Ranking antibody variants against a DUF4160 protein

The target was a DUF4160 domain-containing protein from Pseudomonadota: MPTVLRKYGLRFHFYGFDMGEPRHIHVAGHGGTAKIWLEPIELVEAKGFNAGDLKRIMEVVTDHHGQFVEAWDEFSKSVS

The starting binder was an antibody Fv: VH: QITLKESGPTLVKPTQTLTLTCTVSGFSLTDYDVHWIRQPPGKALEWLGVISHNGKTSYNAAFMSRLTITKDNSKNQVVLTMNNMDPVDTATYYCARIEPDIDSFAYWGQGTLVTVSS VL: DIQMTQSPSSLSASVGDRVTITCKASQDIQDEFAWYQQKPGKAPKLLIYDATSRYTGVPDRFSGSGYGTDFTFTISSLQPEDIATYFCQQNLRVPLTFGQGTKLEIK

Modelled complex:
């Protein structure tokens, strides 16, 4: 599934089979995983991340929001 | 230790329904997706589908009319059901887990050979 | 669906030889690509992920390269235990698809 960004030892990515859902981003790394809605930005679920990791994740999603939305829209077009 | 193990019948007659169970250990089905993949003898692997940690399913369009994947999180079991079996469905069936940070199948069951024959 | 085509279908080499296997994707998959080893009667074993990265515990004689559509797998010095079938896989889009395999034998 496409990787959009790798930062701080984290992989920010999509699943192809999720493209029928509202815009979101998955995060994996440091033994943890998370799912975050992009509109509005909201943590959906997380496992294996401490509070510091989650704060950093939410900061990256906020800082790269436009990039993630554009990547979602582009990937959705290429899947359809 | 992370393990997956397929179990179920090894011989099925044409038109019958196949039910296979993947029993997992060392991780929770609420945290990881589990995929089903098969390999006909001497042929390439074929991806069948996935059940996600939250219970959402996605199927290969070639099989989706007769394929169902379910799970029971408390029993650590993922179940493949495939209707209307045919001799061309003879294959080794695997369950496998993608490691999310590397997006690749790092953990596979040993596989179970299912033969479809009269 | 994204088709994955391997070359060659089979290969015979001597211990110590450099072995190269190629895989071509029918469309651009960037680096969403992996190599697996499969021995008879066994499940596949992950060797290379993200086209170039060695999975944990994989000996450094195994390497991968490529980006986009053309990918190469190399064993720098073939060992007897490397007798297996090798598969490529794309993981960009469902359905996830695999190459038909390359059977490697020792002369």
């Amino acid at each position: 599934m496409p990787t959009v960004l790798r930062k701080y030892g984290l992989r920010f990515h999509f699943y192809g089979f999720d493209m029928g859902e509202p815009r979101h981003i998955h995060v994996a790394g440091h033994g943890g995983t998370a799912k975050i809605w992009l509109e509005p930005i909201e943590l959906v679920e997380a496992k294996g991340f401490n509070a510091g990791d989650l704060k950093r994740i939410m900061e990256v999603v906020t800082d790269h929001h436009g990039q993630f939305v554009e990547a979602w829209d582009e990937f959705s077009k290429s899947v359809s | 230790q992370i393990t997956l193990k397929e179990s179920g019948p090894t011989l099925v007659k044409p038109t019958q329904t196949l039910t296979l169970t993947c029993t997992v250990s060392g991780f929770s089905l609420t945290d990881y997706d589990v995929h089903w993949i098969r390999q006909p003898p001497g042929k390439a692997l074929e991806w069948l589908g996935v059940i996600s940690h939250n219970g959402k399913t996605s199927y290969n369009a070639a099989f989706m009319s007769r394929l169902t994947i379910t799970k029971d999180n408390s029993k650590n079991q993922v179940v493949l059901t495939m209707n209307n079996m045919d001799p061309v469905d003879t294959a080794t069936y695997y369950c496998a887990r993608i490691e999310p940070d590397i997006d690749s199948f790092a953990y596979w069951g040993q596989g179970t050979l299912v033969t479809v024959s009269s | 669906d994204i088709q994955m085509t391997q070359s060659p279908s089979s290969l015979s080499a001597s211990v110590g030889d450099r072995v190269t296997i190629t895989c071509k994707a029918s469309q651009d998959i960037q680096d969403e690509f992996a190599w697996y080893q499969q021995k008879p009667g066994k499940a596949p074993k992950l060797l290379i992920y993200d086209a170039t990265s060695r999975y944990t515990g994989v000996p450094d004689r195994f390497s991968g390269s490529g980006y986009g559509t053309d990918f190469t797998f190399t064993i720098s010095s073939l060992q007897p235990e490397d007798i297996a079938t090798y598969f490529c896989q794309q993981n960009l889009r469902v359905p996830l698809t695999f190459g038909q395999g390359t059977k490697l034998e020792i002369k």

Numbering runs sequentially along each chain. Binder residues are marked VH or VL, and unmarked residues belong to the target.

The site combined the target's N-terminus (M1, P2, T3), basic strand residues (R6, R11, K47), a loop bearing Y15 and F17, and a helix carrying F75 and S78. All structures and outcomes here came from computed predictions, and none was measured.

The first mutant combined D to E at VH position 101, Q to R at VL position 30 and L to Y at VL position 92. It was predicted to bind more tightly than the start and became the incumbent, the base for further edits. In CDR-H3, the longer VH E101 shifted its packing from A28 to G29. VL Y92 kept the leucine's contact with P2 and added the aromatic F75, while VL R30 only grazed P2 and T3. Pairing two rings may have helped, but no edit was isolated.

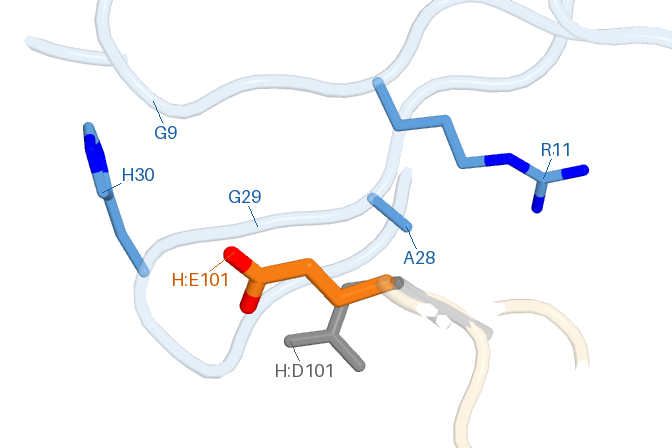
D to E at VH position 101 near A28 and G29, with the old side chain gray, the new one orange and target residues blue. Here and below, any dashes link polar atoms that lie close in one sampled model; the text goes by what most predictions agree on, which may be fewer bonds.

Given D to E at VH position 103, E to R at VL position 32 and V to L at VL position 94, expected binding was greatly diminished. Previously, VH D103 and VL E32 had both formed salt bridges with R11 and hydrogen bonds to the N-terminal segment. An arginine there might repel R11, though the mutant could not be placed reliably on the target.

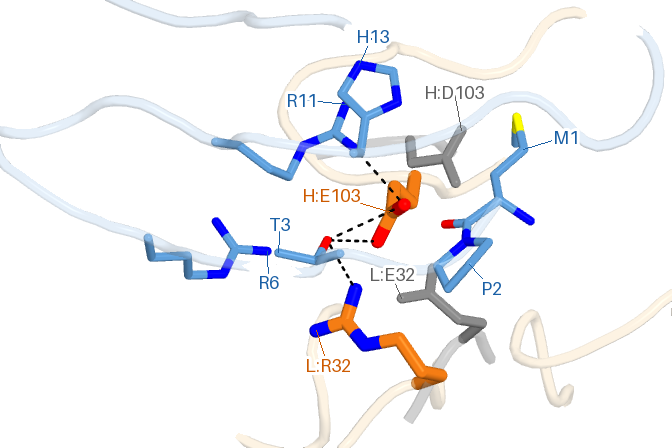
E to R at VL position 32 and D to E at VH position 103, near M1, T3 and R11.

For S to L at VH position 52, predicted affinity improved, making this mutant the incumbent. The CDR-H2 serine had only brushed F17, whereas leucine lay against both Y15 and F17. VH H35 and VH W47 also closed on F17, and VH D33 gained a hydrogen bond to Y15. A medium-sized hydrophobic side chain seemed to suit this aromatic loop.

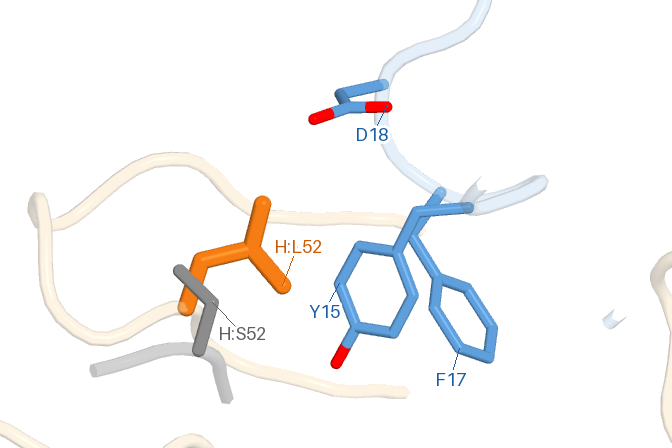
S to L at VH position 52, beside Y15 and F17.

Compared with the incumbent, a mutant carrying H to Y at VH position 53, S to R at VH position 58 and E to D at VH position 101 lost predicted affinity. VH Y53 still held E45, and VH R58 added a hydrogen bond to the G16 backbone. The shorter VH D101, however, retreated to A28, giving up G29 and a hydrogen bond to the G31 backbone. Lost reach was one possible cause.

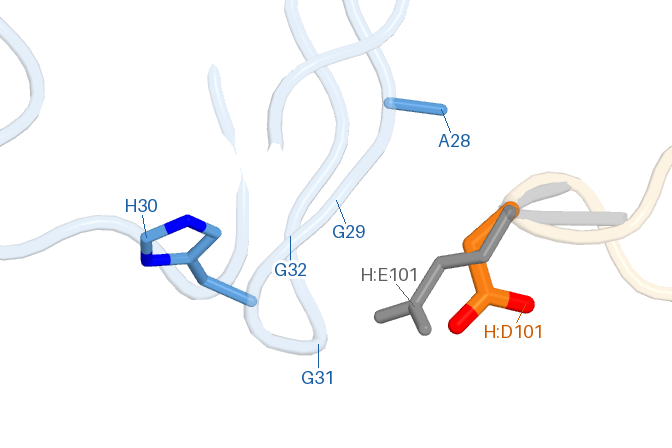
E to D at VH position 101, near A28, G29 and G31.

Following D to L at VH position 33, L to N at VH position 52 and R to S at VL position 93, modelled affinity decreased. VH L33 traded the Y15 hydrogen bond for packing against Y15 and F17, while VH N52 let go of both rings. VL S93 lost the arginine's hold on F75 and S78, so two patches were disturbed at once.

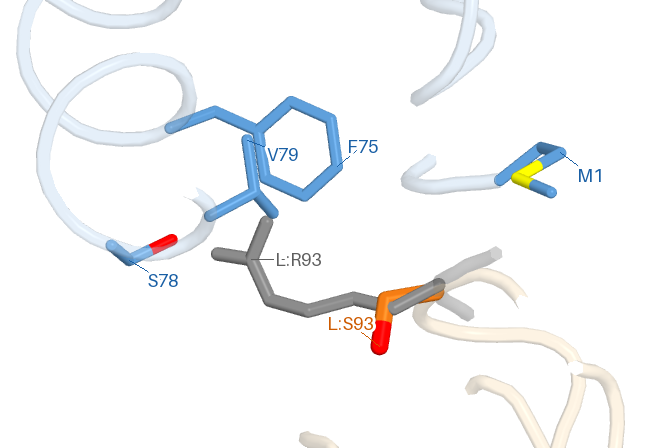
R to S at VL position 93, with M1, F75 and S78.

With D to F at VH position 33, L to W at VH position 52 and E to T at VL position 32 in place, predicted binding was weaker than the incumbent's. Both new rings met Y15, but the hydrogen bond to it disappeared, and VH H35 and VH V50 left F17. VL T32 touched M1 without the glutamate's hydrogen bonds to M1 and T3. Crowding or lost polar contacts could have been responsible.

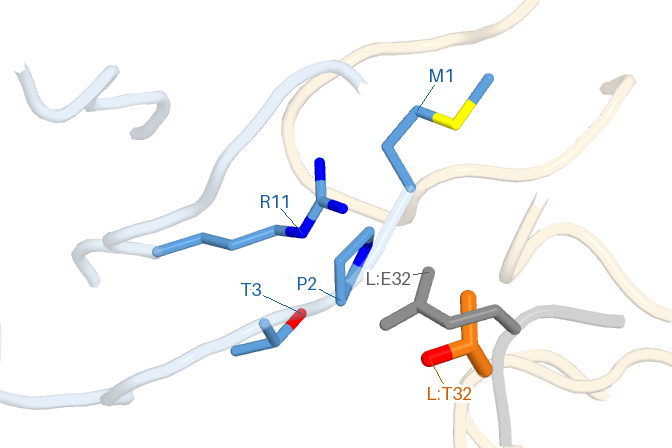
E to T at VL position 32, beside M1, P2 and T3.

The mutant with D to Q at VL position 50 was predicted to bind about as tightly as the incumbent and was not kept. The neutral glutamine in CDR-L2 gave up a salt bridge with R6 and merely skimmed R6 and R11, suggesting that the bridge contributed little.

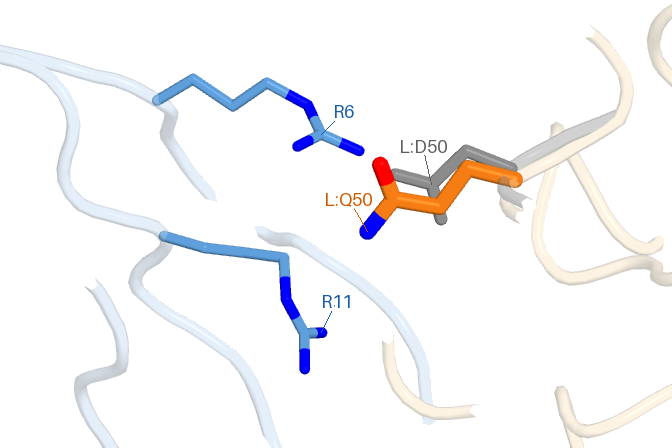
D to Q at VL position 50, near R6 and R11.

Given P to Q at VH position 100, expected binding was diminished. The backbone hydrogen bond to R11 survived, but packing against T33 did not. Proline's ring may have both supplied that contact and stiffened CDR-H3.

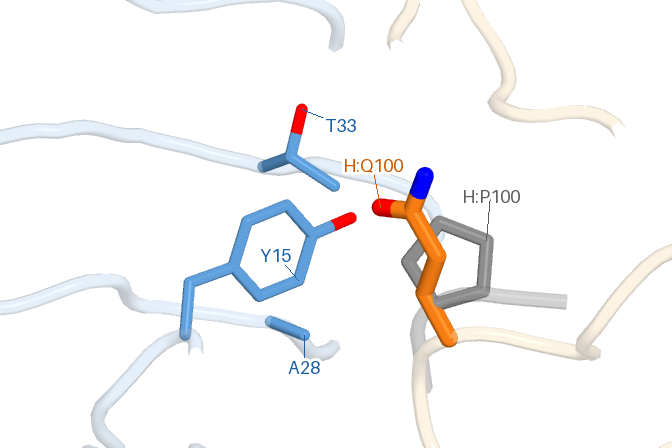
P to Q at VH position 100, near Y15, A28 and T33.

For D to E at VH position 31, computed affinity held steady, and the incumbent stayed. Either acid in this CDR-H1 position rested against K47 and formed a salt bridge with it, so length apparently mattered little.

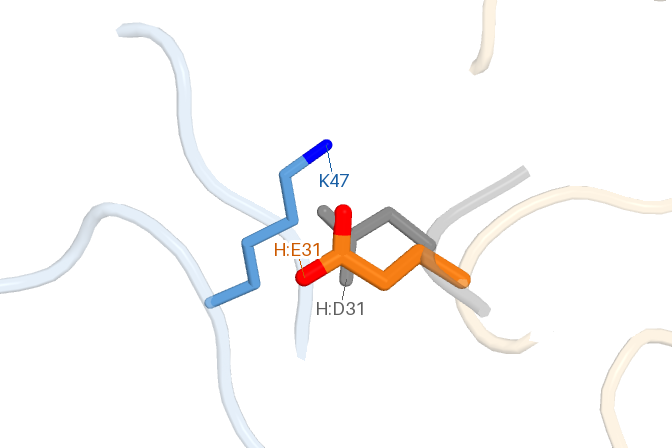
D to E at VH position 31, beside K47.

Relative to the incumbent, L to Y at VH position 52 brought a predicted loss of affinity. Tyrosine kept F17 but lost Y15, and VH H35 and VH W47 came away from F17. New hydrogen bonds elsewhere did not compensate. The larger, rigid ring probably fitted the loop less well than leucine.

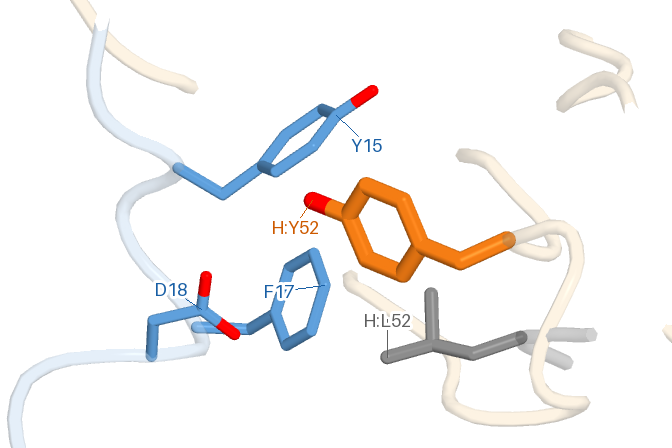
L to Y at VH position 52, beside Y15 and F17.

After K to H at VH position 56, S to L at VH position 58 and E to I at VL position 32, modelled affinity fell sharply. The original residues had respectively paired with E21, touched F17, and hydrogen-bonded to M1 and T3. Isoleucine's side chain cannot make those bonds, but without a dependable structure the cause remained uncertain.

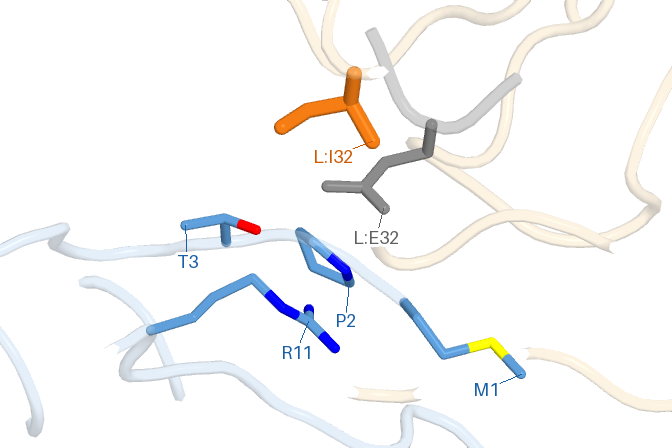
E to I at VL position 32, near M1, P2 and T3.

With S to N at VH position 58, T to S at VL position 52 and N to H at VL position 91, predicted binding was about the same, and the incumbent remained. VH N58 still touched F17, and VL S52 stayed off the interface. VL H91 preserved a hydrogen bond to M1 that ran between backbones, which may explain the tolerance there.

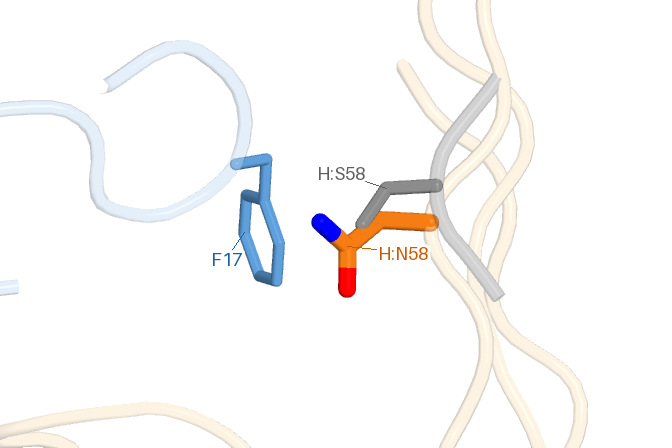
S to N at VH position 58, beside F17.

A mutant combining D to R at VH position 33, V to I at VH position 50 and S to K at VH position 58 was predicted to bind less tightly than the incumbent. VH R33 gained a salt bridge with D18 but lost the hydrogen bond to Y15. VH K58 stayed on F17, while VH I50 and VH H35 lost it. Poorer packing around that ring may have outweighed the new charge pair.

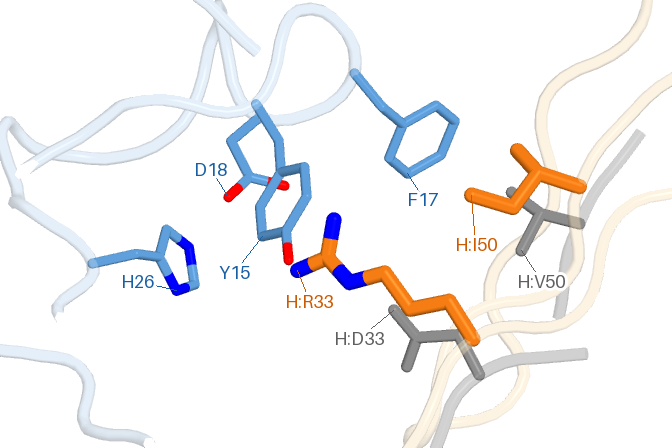
D to R at VH position 33 and V to I at VH position 50, near Y15, F17 and D18.

Given D to L at VH position 103, expected binding was greatly improved, and this mutant became the incumbent. The aspartate had made a salt bridge with R11 and a hydrogen bond to the M1 backbone. Leucine instead nestled against M1, R11 and H13. VH I98 also reached M1, VL D50 picked up a salt bridge with R11, and the backbone hydrogen bond to R11 passed from VH P100 to VH E101. Burying an acid carries a desolvation cost, so this spot may have preferred nonpolar packing with the charge paired by a neighbour.

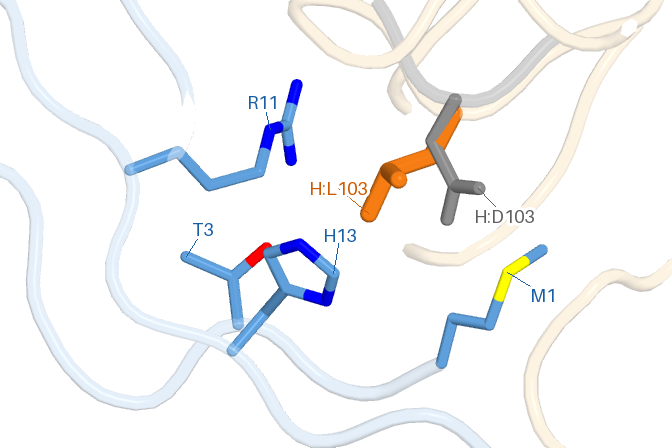
D to L at VH position 103, among M1, R11 and H13.

For P to V at VH position 100, R to K at VL position 30 and R to N at VL position 93, predicted affinity declined. VH V100 retained T33, and VL K30 lost only glancing contacts. VL N93 still touched F75 but dropped the hydrogen bonds to F75 and S78. Those bonds, proline's rigidity or an accompanying loss of packing on F17 and M1 could each have mattered.

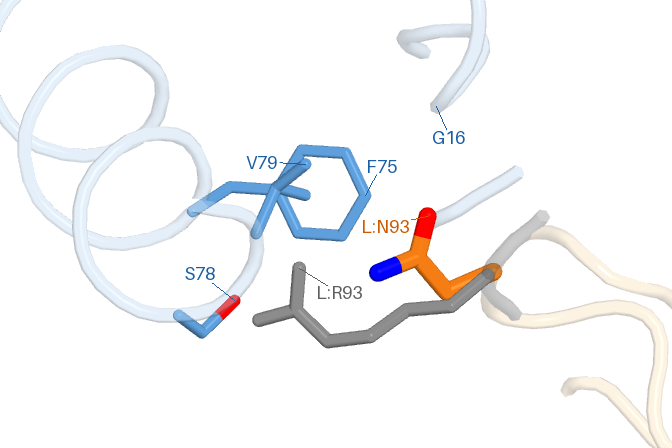
R to N at VL position 93, near F75 and S78.

The best design overall carried VH L52, VH E101, VH L103, VL R30 and VL Y92. It ranked far above the start, with a confidently predicted interface.

Its sequence was: VH: QITLKESGPTLVKPTQTLTLTCTVSGFSLTDYDVHWIRQPPGKALEWLGVILHNGKTSYNAAFMSRLTITKDNSKNQVVLTMNNMDPVDTATYYCARIEPEILSFAYWGQGTLVTVSS VL: DIQMTQSPSSLSASVGDRVTITCKASQDIRDEFAWYQQKPGKAPKLLIYDATSRYTGVPDRFSGSGYGTDFTFTISSLQPEDIATYFCQQNYRVPLTFGQGTKLEIK

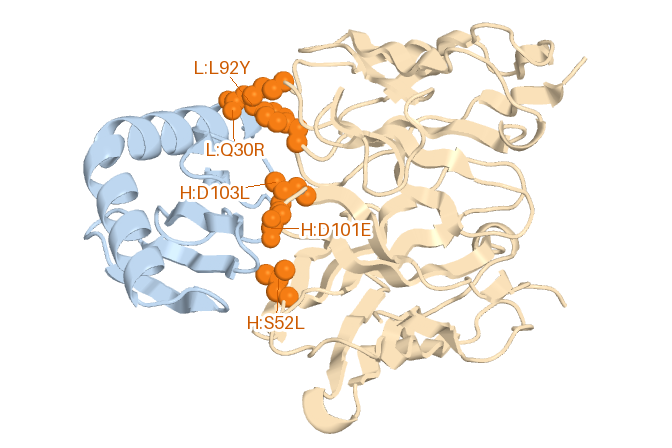
The whole final complex, with the target pale blue, the binder pale orange and side chains that differ from the start as orange spheres.

The predictions favored leucine in two places, each supported by a lone edit: VH position 103, against M1, R11 and H13, and VH position 52, by the aromatic loop. They also favored proline at VH position 100 and keeping F17 enclosed by VH H35, VH W47, VH V50, VL V94 and VL L96. Combined edits pointed less firmly to VL E32 for hydrogen bonds to the N-terminal segment, VH D33 beside Y15, VH E101 for reach to G29 and G31, and VL Y92 and VL R93 against the helix.

There was some latitude at VH positions 31 and 58 and VL positions 50 and 91. The changes to avoid were tyrosine at VH position 52, glutamine at VH position 100, an acid at VH position 103 and, more tentatively, replacements of VL E32, VL R93 or VH D33.